How do you get a small protein to grip a surface that is both oily and negatively charged? That is the problem posed by this site on a carrier domain-containing protein from an unclassified Methylobacterium, where phenylalanines sit among aspartates and glutamates.

The target sequence: MSTPSKIEDATHDSVVAFLIETLQPYRTEAGEPLSAATTIEAVGIDSFDFVEILFKIEDHYGIDLDFNANLKFTDLKTIGDLAGEIASFKTRKIAA

The starting design, a three-helix minibinder of 64 residues: SEEEEEILAALERIFSIEDLFRALERAAEELRREGGRDERARRRYQRMLKIFAAGLKAKLEAAQ

Predicted complex (target, then binder):
């Protein structure tokens, strides 16, 4: 039931669960429960905290998220979209 | 520049330039406070700088 710590074992659902758990302490106001459908904008975090969360993701999965190759801002609408981008990292790394 | 415009539009949708600027200032101050020796603080500053530069380009191009 715990989230995996290695990217090779990550599923989309496990990444979503990790993101929701990780985002909770950074919310500035109470709101509706977070879900995969929650927009990143609606989470209510600032960009400094967003970058901190990216570092926590990197530490948890042992990956390096670099905006020039791995994370497409044009596709980031929801927590689910972010999880999909993170999960796709293992596919790119394995296929290389 | 069409690829850049898409990236910049996405950043403006998520975070305002004022928010990005304040975040960059916080990252820079944190790095200064540690004397430039904290690798995590350096990486945070570098990442914030990239994001801020993309957001600033979007604001400048929208002002044309």

Every verdict on binding here is a prediction drawn from a computed structure, with nothing measured. Each design makes replacements in the running best, which is initially the starting binder.

## Design 1: A charge reversal on helix 3

Binder R40 rests on target F55 and forms a salt bridge with target D59. Can we make R40->E without losing binding? No, predicted binding drops, and the binder has no reliable pose. Glutamate probably turns the attraction to D59 into repulsion.

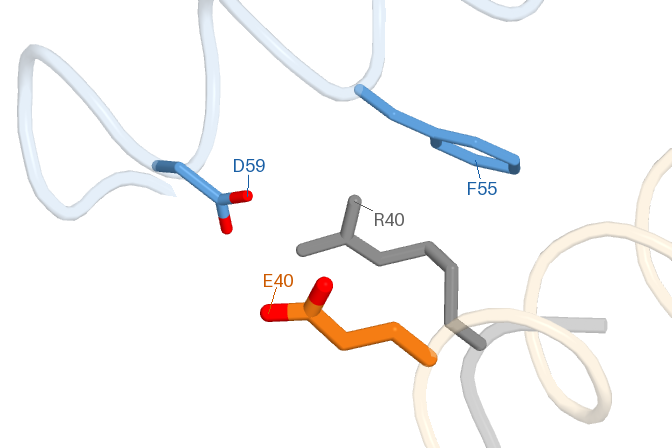
R40->E beside target F55 and D59, with the old side chain gray, the new one orange and target residues blue. These views use one predicted model apiece and draw its polar contacts as dashes; only those that persist from model to model count as bonds in the text.

## Design 2: Threonine at position 20

Binder L20, on helix 2, only grazes target S47. Does L20->T make a weaker binder? Not weaker, just about equivalent in the prediction, so the running best stays. Threonine grazes the same serine, suggesting this position contributes little to the interface, although binder R26 loses its bridge to target D46.

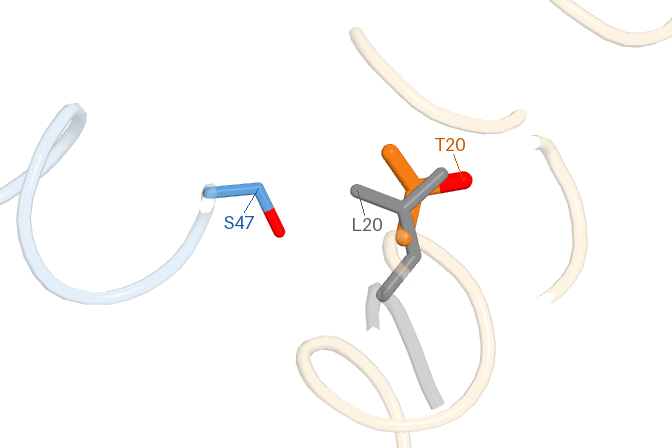
L20->T beside target S47.

## Design 3: The loop's aromatic ring

Binder F15, in the loop after helix 1, lies against target D46, S47 and F50. Does F15->T improve binding, or is it a liability? It's a predicted liability, with no dependable pose. Threonine is probably too small to cover the surface that the ring does.

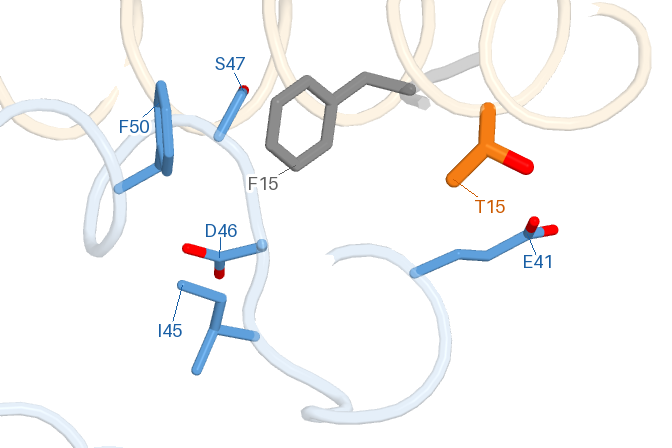
F15->T laid onto the earlier pose, near target D46, S47 and F50.

## Design 4: Across helices 2 and 3

Binder A23 touches target S47 and F48, which binder L20 and E30 respectively graze. Binder R44 lies on target F48 and F55 and pairs with E52. Is L20->H + A23->L + E30->L + R44->I positive, negative or null for affinity? Negative, the prediction says. No clear pose emerges. Crowding at 23 or the missing charge at 44 could be responsible, but neither is isolated.

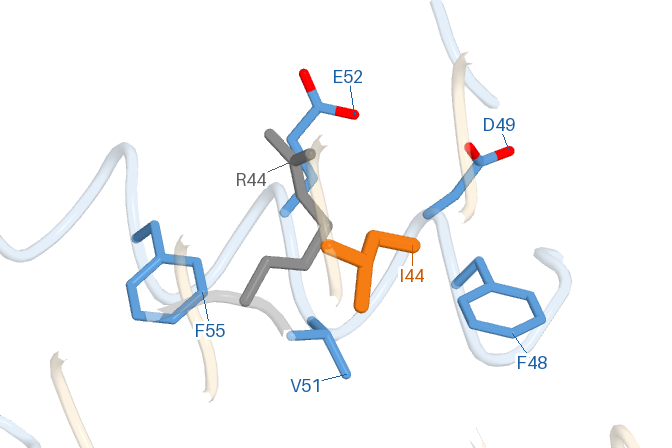
R44->I near target F48, E52 and F55.

## Design 5: Two rings and an amide

Binder L11 touches target F73, binder F15 covers target D46, S47 and F50, and binder R40 meets target F55 and D59. True or false: with L11->F + F15->Y + R40->Q, binding falls below the running best. True, it is predicted to bind less well, and its placement is uncertain. Glutamine cannot form a salt bridge, and the bulkier side chains may also fit poorly.

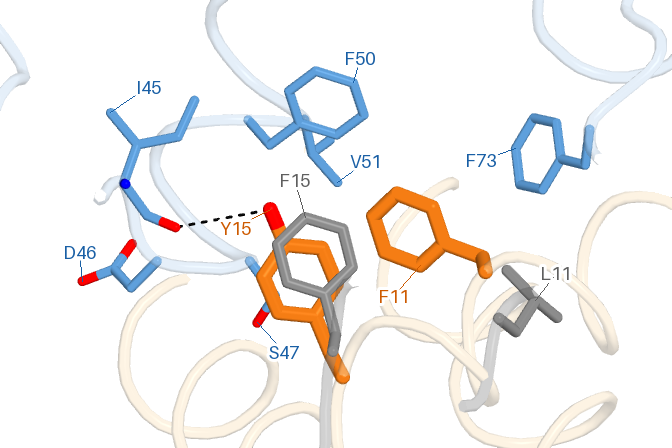
F15->Y and L11->F near target D46, S47, F50 and F73.

## Design 6: The N-terminal glutamates

Binder E2 and E5, in the opening loop, make no lasting target contact, while E6 on helix 1 skims target T74. Can we order E2->P + E5->P + E6->A without worrying about binding? Yes, binding is expected to improve, and this becomes the running best.

Binder P5 now meets target D66, and binder A6 meets target L71 and F73. Binder I7, L11 and A27 gain contacts too. Shedding negative charge near an acidic target plausibly helps, though the credit belongs to the group.

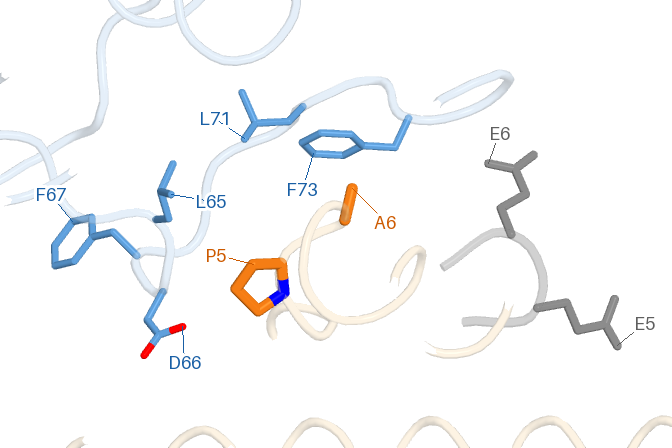
E6->A and E5->P near target D66, L71 and F73, with the old binder laid onto the new pose.

## Design 7: Three charged side chains

Binder R26 leans on target F48, which binder E30 brushes, and binder R40 meets target F55 and D59. Might R26->L + E30->Y + R40->S weaken the binder? Yes, predicted binding is much weaker, with no trustworthy pose. Removing two arginines that face an acidic surface is a likely cause.

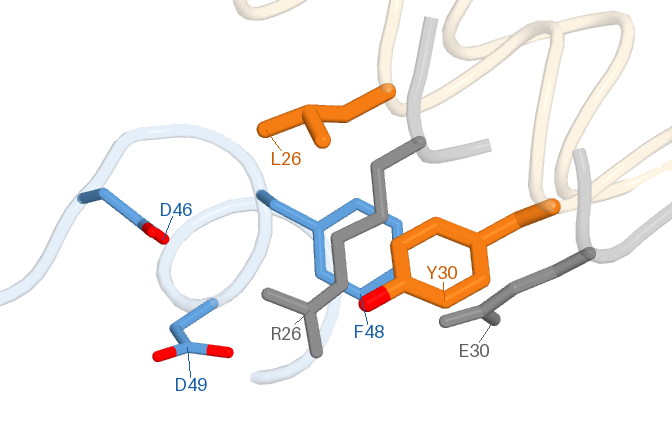
R26->L and E30->Y laid onto the earlier pose, near target D46, F48 and D49.

## Design 8: From the opening loop to helix 2

Binder E3 has no stable partner, and L8 skims target D66. Binder A10 touches target L76, while binder A23 faces target S47 and F48. Is E3->A + L8->T + A10->Q + A23->K an improvement or a liability? It's a large predicted liability, and no pose is convincing. Long polar side chains may not fit where the two alanines sit against the target.

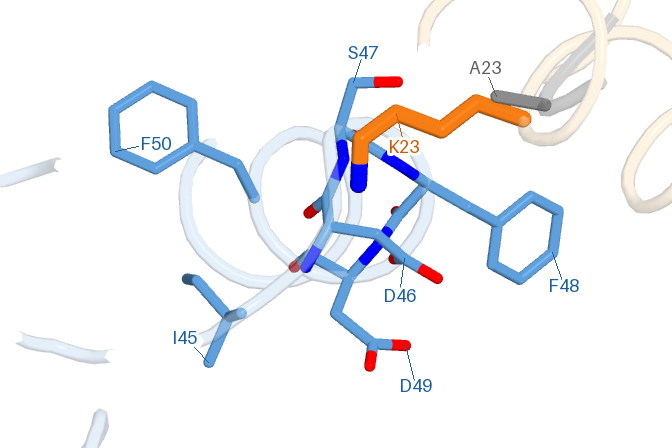
A23->K laid onto the earlier pose, near target S47 and F48.

## Design 9: Branched side chains and a glutamate

Binder L11 touches target F50. Binder A23, A27 and R44 surround target F48, with R44 also bridging to target E52. How does L11->I + A23->V + A27->E + R44->V rate for affinity? Strongly negative in the prediction, with no settled pose. Adding an acid while removing an arginine probably suits this surface badly, though packing changes could contribute.

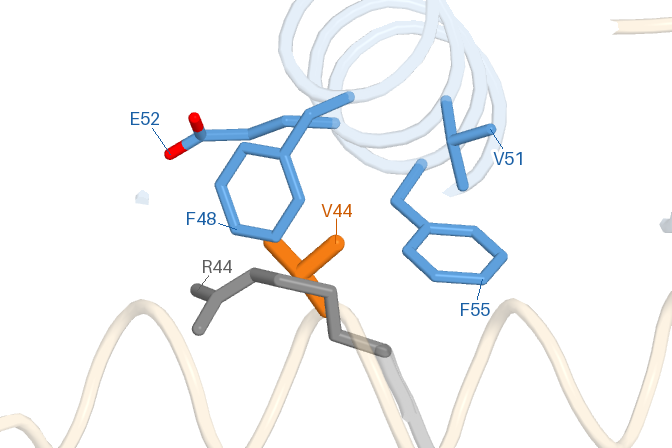
R44->V near target F48, E52 and F55.

## Design 10: Glutamine at position 47

Binder R47, on helix 3, lies across target V51 and F55 and bridges to E58 and D66. True or false: R47->Q no longer binds as well as the running best. True, modelled binding is weaker. Glutamine touches target F55 and F67 but makes neither salt bridge, which suggests that the charge matters here.

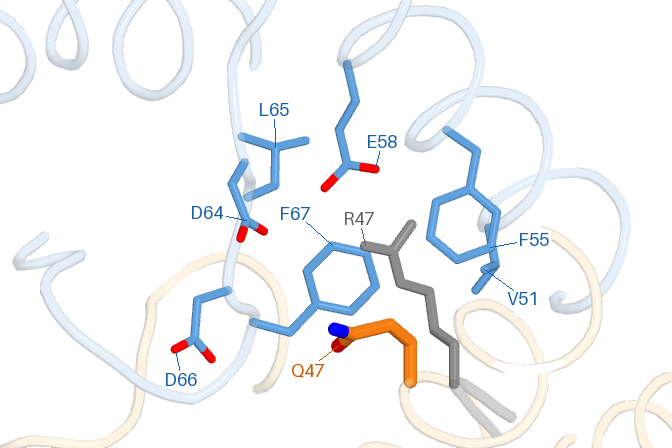
R47->Q among target V51, F55, E58, D66 and F67.

## Design 11: A ring at position 14

Binder I14, at the end of helix 1, contacts target I40 and E41. Can we make I14->F without giving up binding? Yes, predicted binding improves, and F14 is carried forward. The ring keeps the same partners and may fill the space more fully. Elsewhere, binder R43 gains a bridge to target D66, so the benefit could be partly indirect.

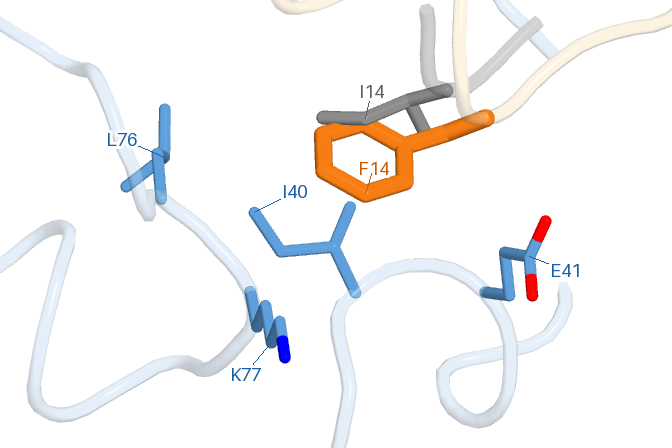
I14->F near target I40, E41 and L76.

## Design 12: Replacements along the chain

Binder E4, A10 and A27 lightly touch target N68, L76 and F48, respectively, and binder R40 meets target F55 and D59. Would E4->R + A10->F + A27->E + R40->M give a weaker binder? Yes, a far weaker one by prediction, with its pose unresolved. Crowding at 10, a new acid at 27 and the lost charge at 40 are all plausible causes.

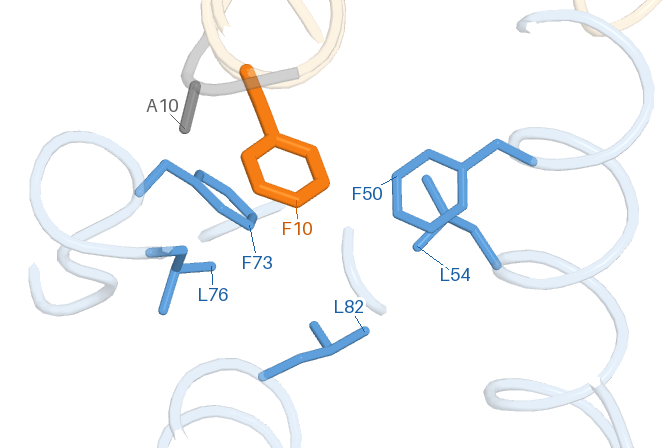
A10->F among target F50, L54, F73 and L76.

## Design 13: Lysine for arginine

Binder R44, on helix 3, rests on target F48 and F55 and pairs with E52. Does R44->K help binding or hinder it? It improves predicted binding and joins the running best.

Lysine keeps the salt bridge and lies against target E52 and F55. On helix 1, binder I7 gains target L54, and binder A10 gains target F50 and F73, while some other contacts lapse. A slimmer positive side chain may let the binder settle more comfortably.

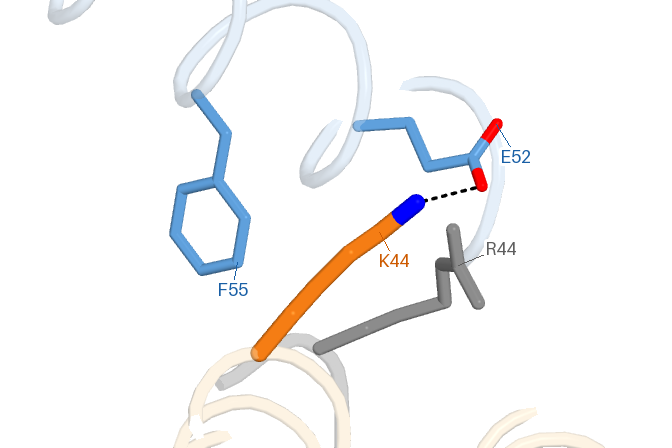
R44->K beside target E52 and F55, with the old binder laid onto the new pose.

## Design 14: Leucine at position 47

Binder R47 now touches target F55 and bridges to E58 and D64. Is R47->L positive, negative or null for affinity? The computed effect is strongly negative. Leucine reaches target V51 and F55, but the bridges vanish and the binder shifts. As with glutamine, contact with F55 apparently cannot make up for the missing charge.

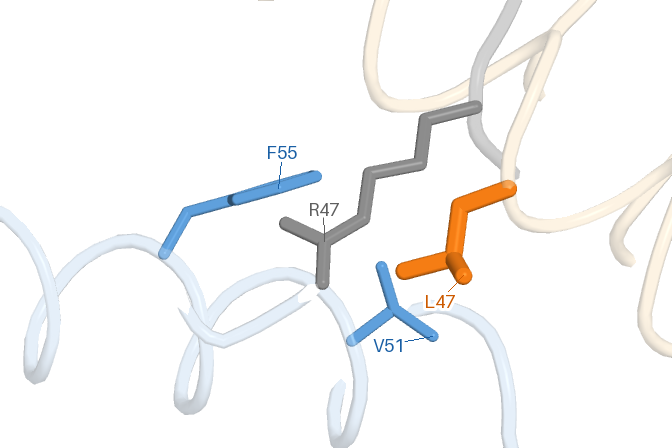
R47->L beside target V51 and F55, with the old binder laid onto the new pose.

## Design 15: Valine at position 30

Binder E30, on helix 2, just brushes target F48. True or false: E30->V binds less well than the running best. False, it is predicted to bind about as well, and it is not kept. Valine finds no lasting target contact, so probably neither side chain contributes much.

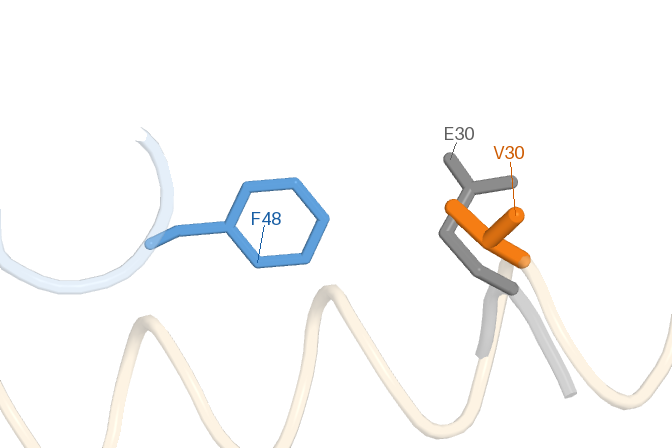
E30->V near target F48.

## Design 16: A charge reversal on helix 2

Binder R26 lies on target F48 and pairs with D49. Can we order R26->E and count on keeping binding? No, predicted binding falls sharply, and no reliable pose remains. The new carboxylate would face target D46 and D49, making repulsion the likely reason.

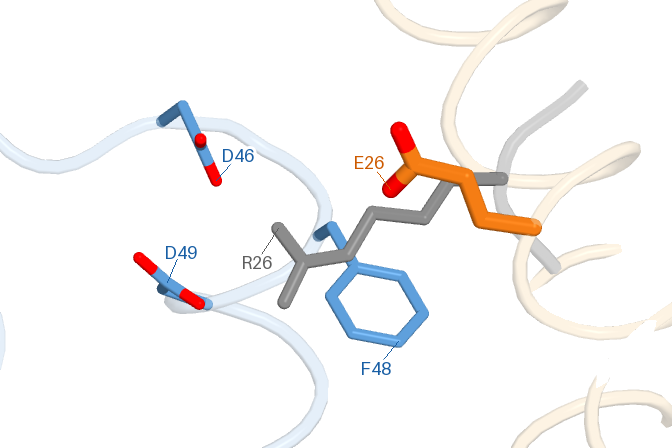
R26->E near target D46, F48 and D49.

## Design 17: Size and charge on three helices

Binder A10 touches target F50 and F73. Binder A23 contacts target F48, binder E30 grazes it, and binder L56 has no steady target partner. Does A10->L + A23->G + E30->R + L56->T make a weaker binder? Not weaker but stronger, by prediction, and it becomes the running best.

Binder L10 reaches target F50, F73 and L76, while binder R30 lies on target F48 and bridges to E52. Binder G23 makes only glancing contact, and T56 nothing steady. Binder A6 and I7 also gain backbone hydrogen bonds to target D66. Fuller hydrophobic packing and the new bridge are plausible reasons, but no replacement is tested alone.

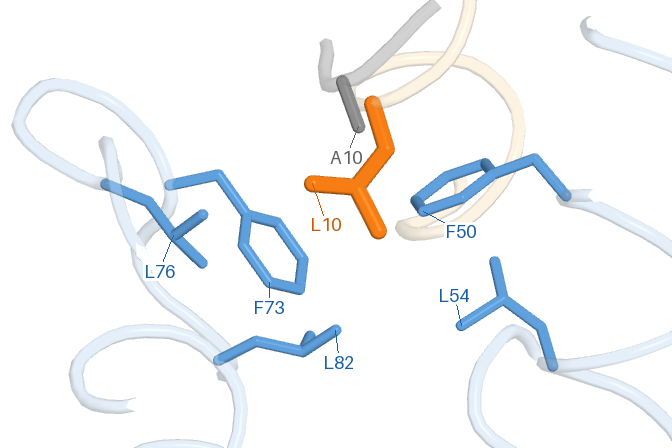
A10->L among target F50, F73 and L76.

## Design 18: Histidine, proline and glutamate

Binder R13 hydrogen-bonds to the target backbone at T74 and L76, and binder E18 has no regular contact. Binder R26 touches target F48 and bridges to D46 and D49. Is R13->H + E18->P + R26->E a help or a liability? It's a severe predicted liability, leaving the pose uncertain. Given its earlier effect alone, the charge reversal at 26 could be enough to explain this.

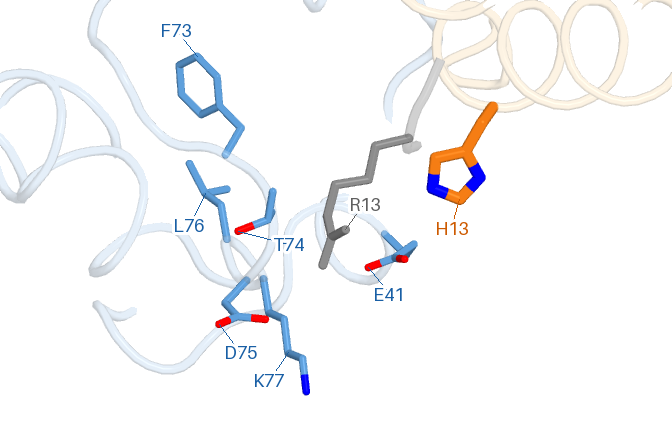
R13->H laid onto the earlier pose, near target T74 and L76.

## Design 19: Histidine by itself

Binder R13, on helix 1, reaches the backbone of target T74 and L76. How does R13->H alone rate for affinity? Null, most likely: the prediction is about the same, and the running best stays. Histidine keeps the hydrogen bond to target L76 and nestles against that residue, which may compensate. This points to the other replacements as the trouble in design 18.

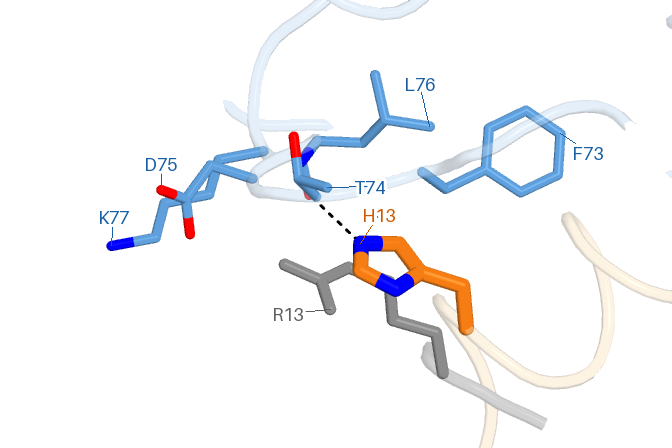
R13->H beside target F73, T74 and L76.

## What the target wants

The best overall is design 17, predicted to bind far better than the start, with a confidently modelled interface. It carries E2->P + E5->P + E6->A + A10->L + I14->F + A23->G + E30->R + R44->K + L56->T.

Its sequence: SPEEPAILALLERFFSIEDLFRGLERAAERLRREGGRDERARRKYQRMLKIFAAGTKAKLEAAQ

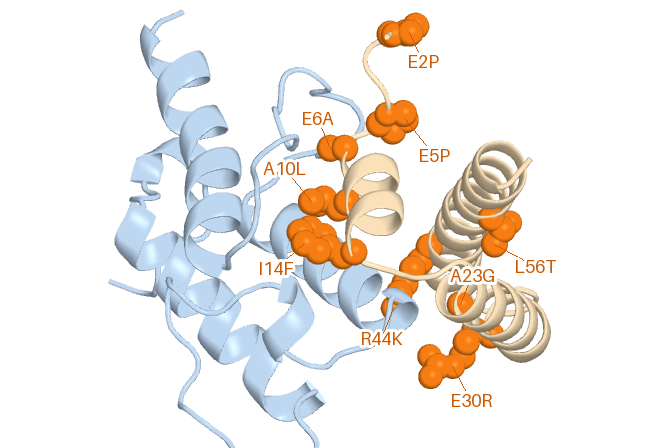
The final complex, with the target pale blue, the binder pale orange and side chains that differ from the start as orange spheres.

The predictions favor a hydrophobic center bordered by positive charge. Binder I7 covers target L54, F55 and L65, and binder L10 sits among target F50, F73 and L76. Aromatic rings suit binder positions 14 and 15, each supported by a single replacement. From helix 3, binder M48 and F52 cover target F48 and V51, though neither is varied.

Around that center, the predictions favor long, positive side chains. The clearest cases are binder R26, facing target D46 and D49, and binder R47, facing target E58, D64 and D66. Binder R40 pairs with target D59, and binder K44 and R30 share target E52, with lysine preferred over arginine at 44. Binder position 13 accepts either arginine or histidine as a partner for the target backbone.

On the weaker evidence of grouped replacements, the predictions also favor a less acidic N-terminus and small residues at binder positions 23 and 27. They argue most directly against putting glutamate at 26 or 40, removing the charge at 47, or trading the ring at 15 for a small polar side chain.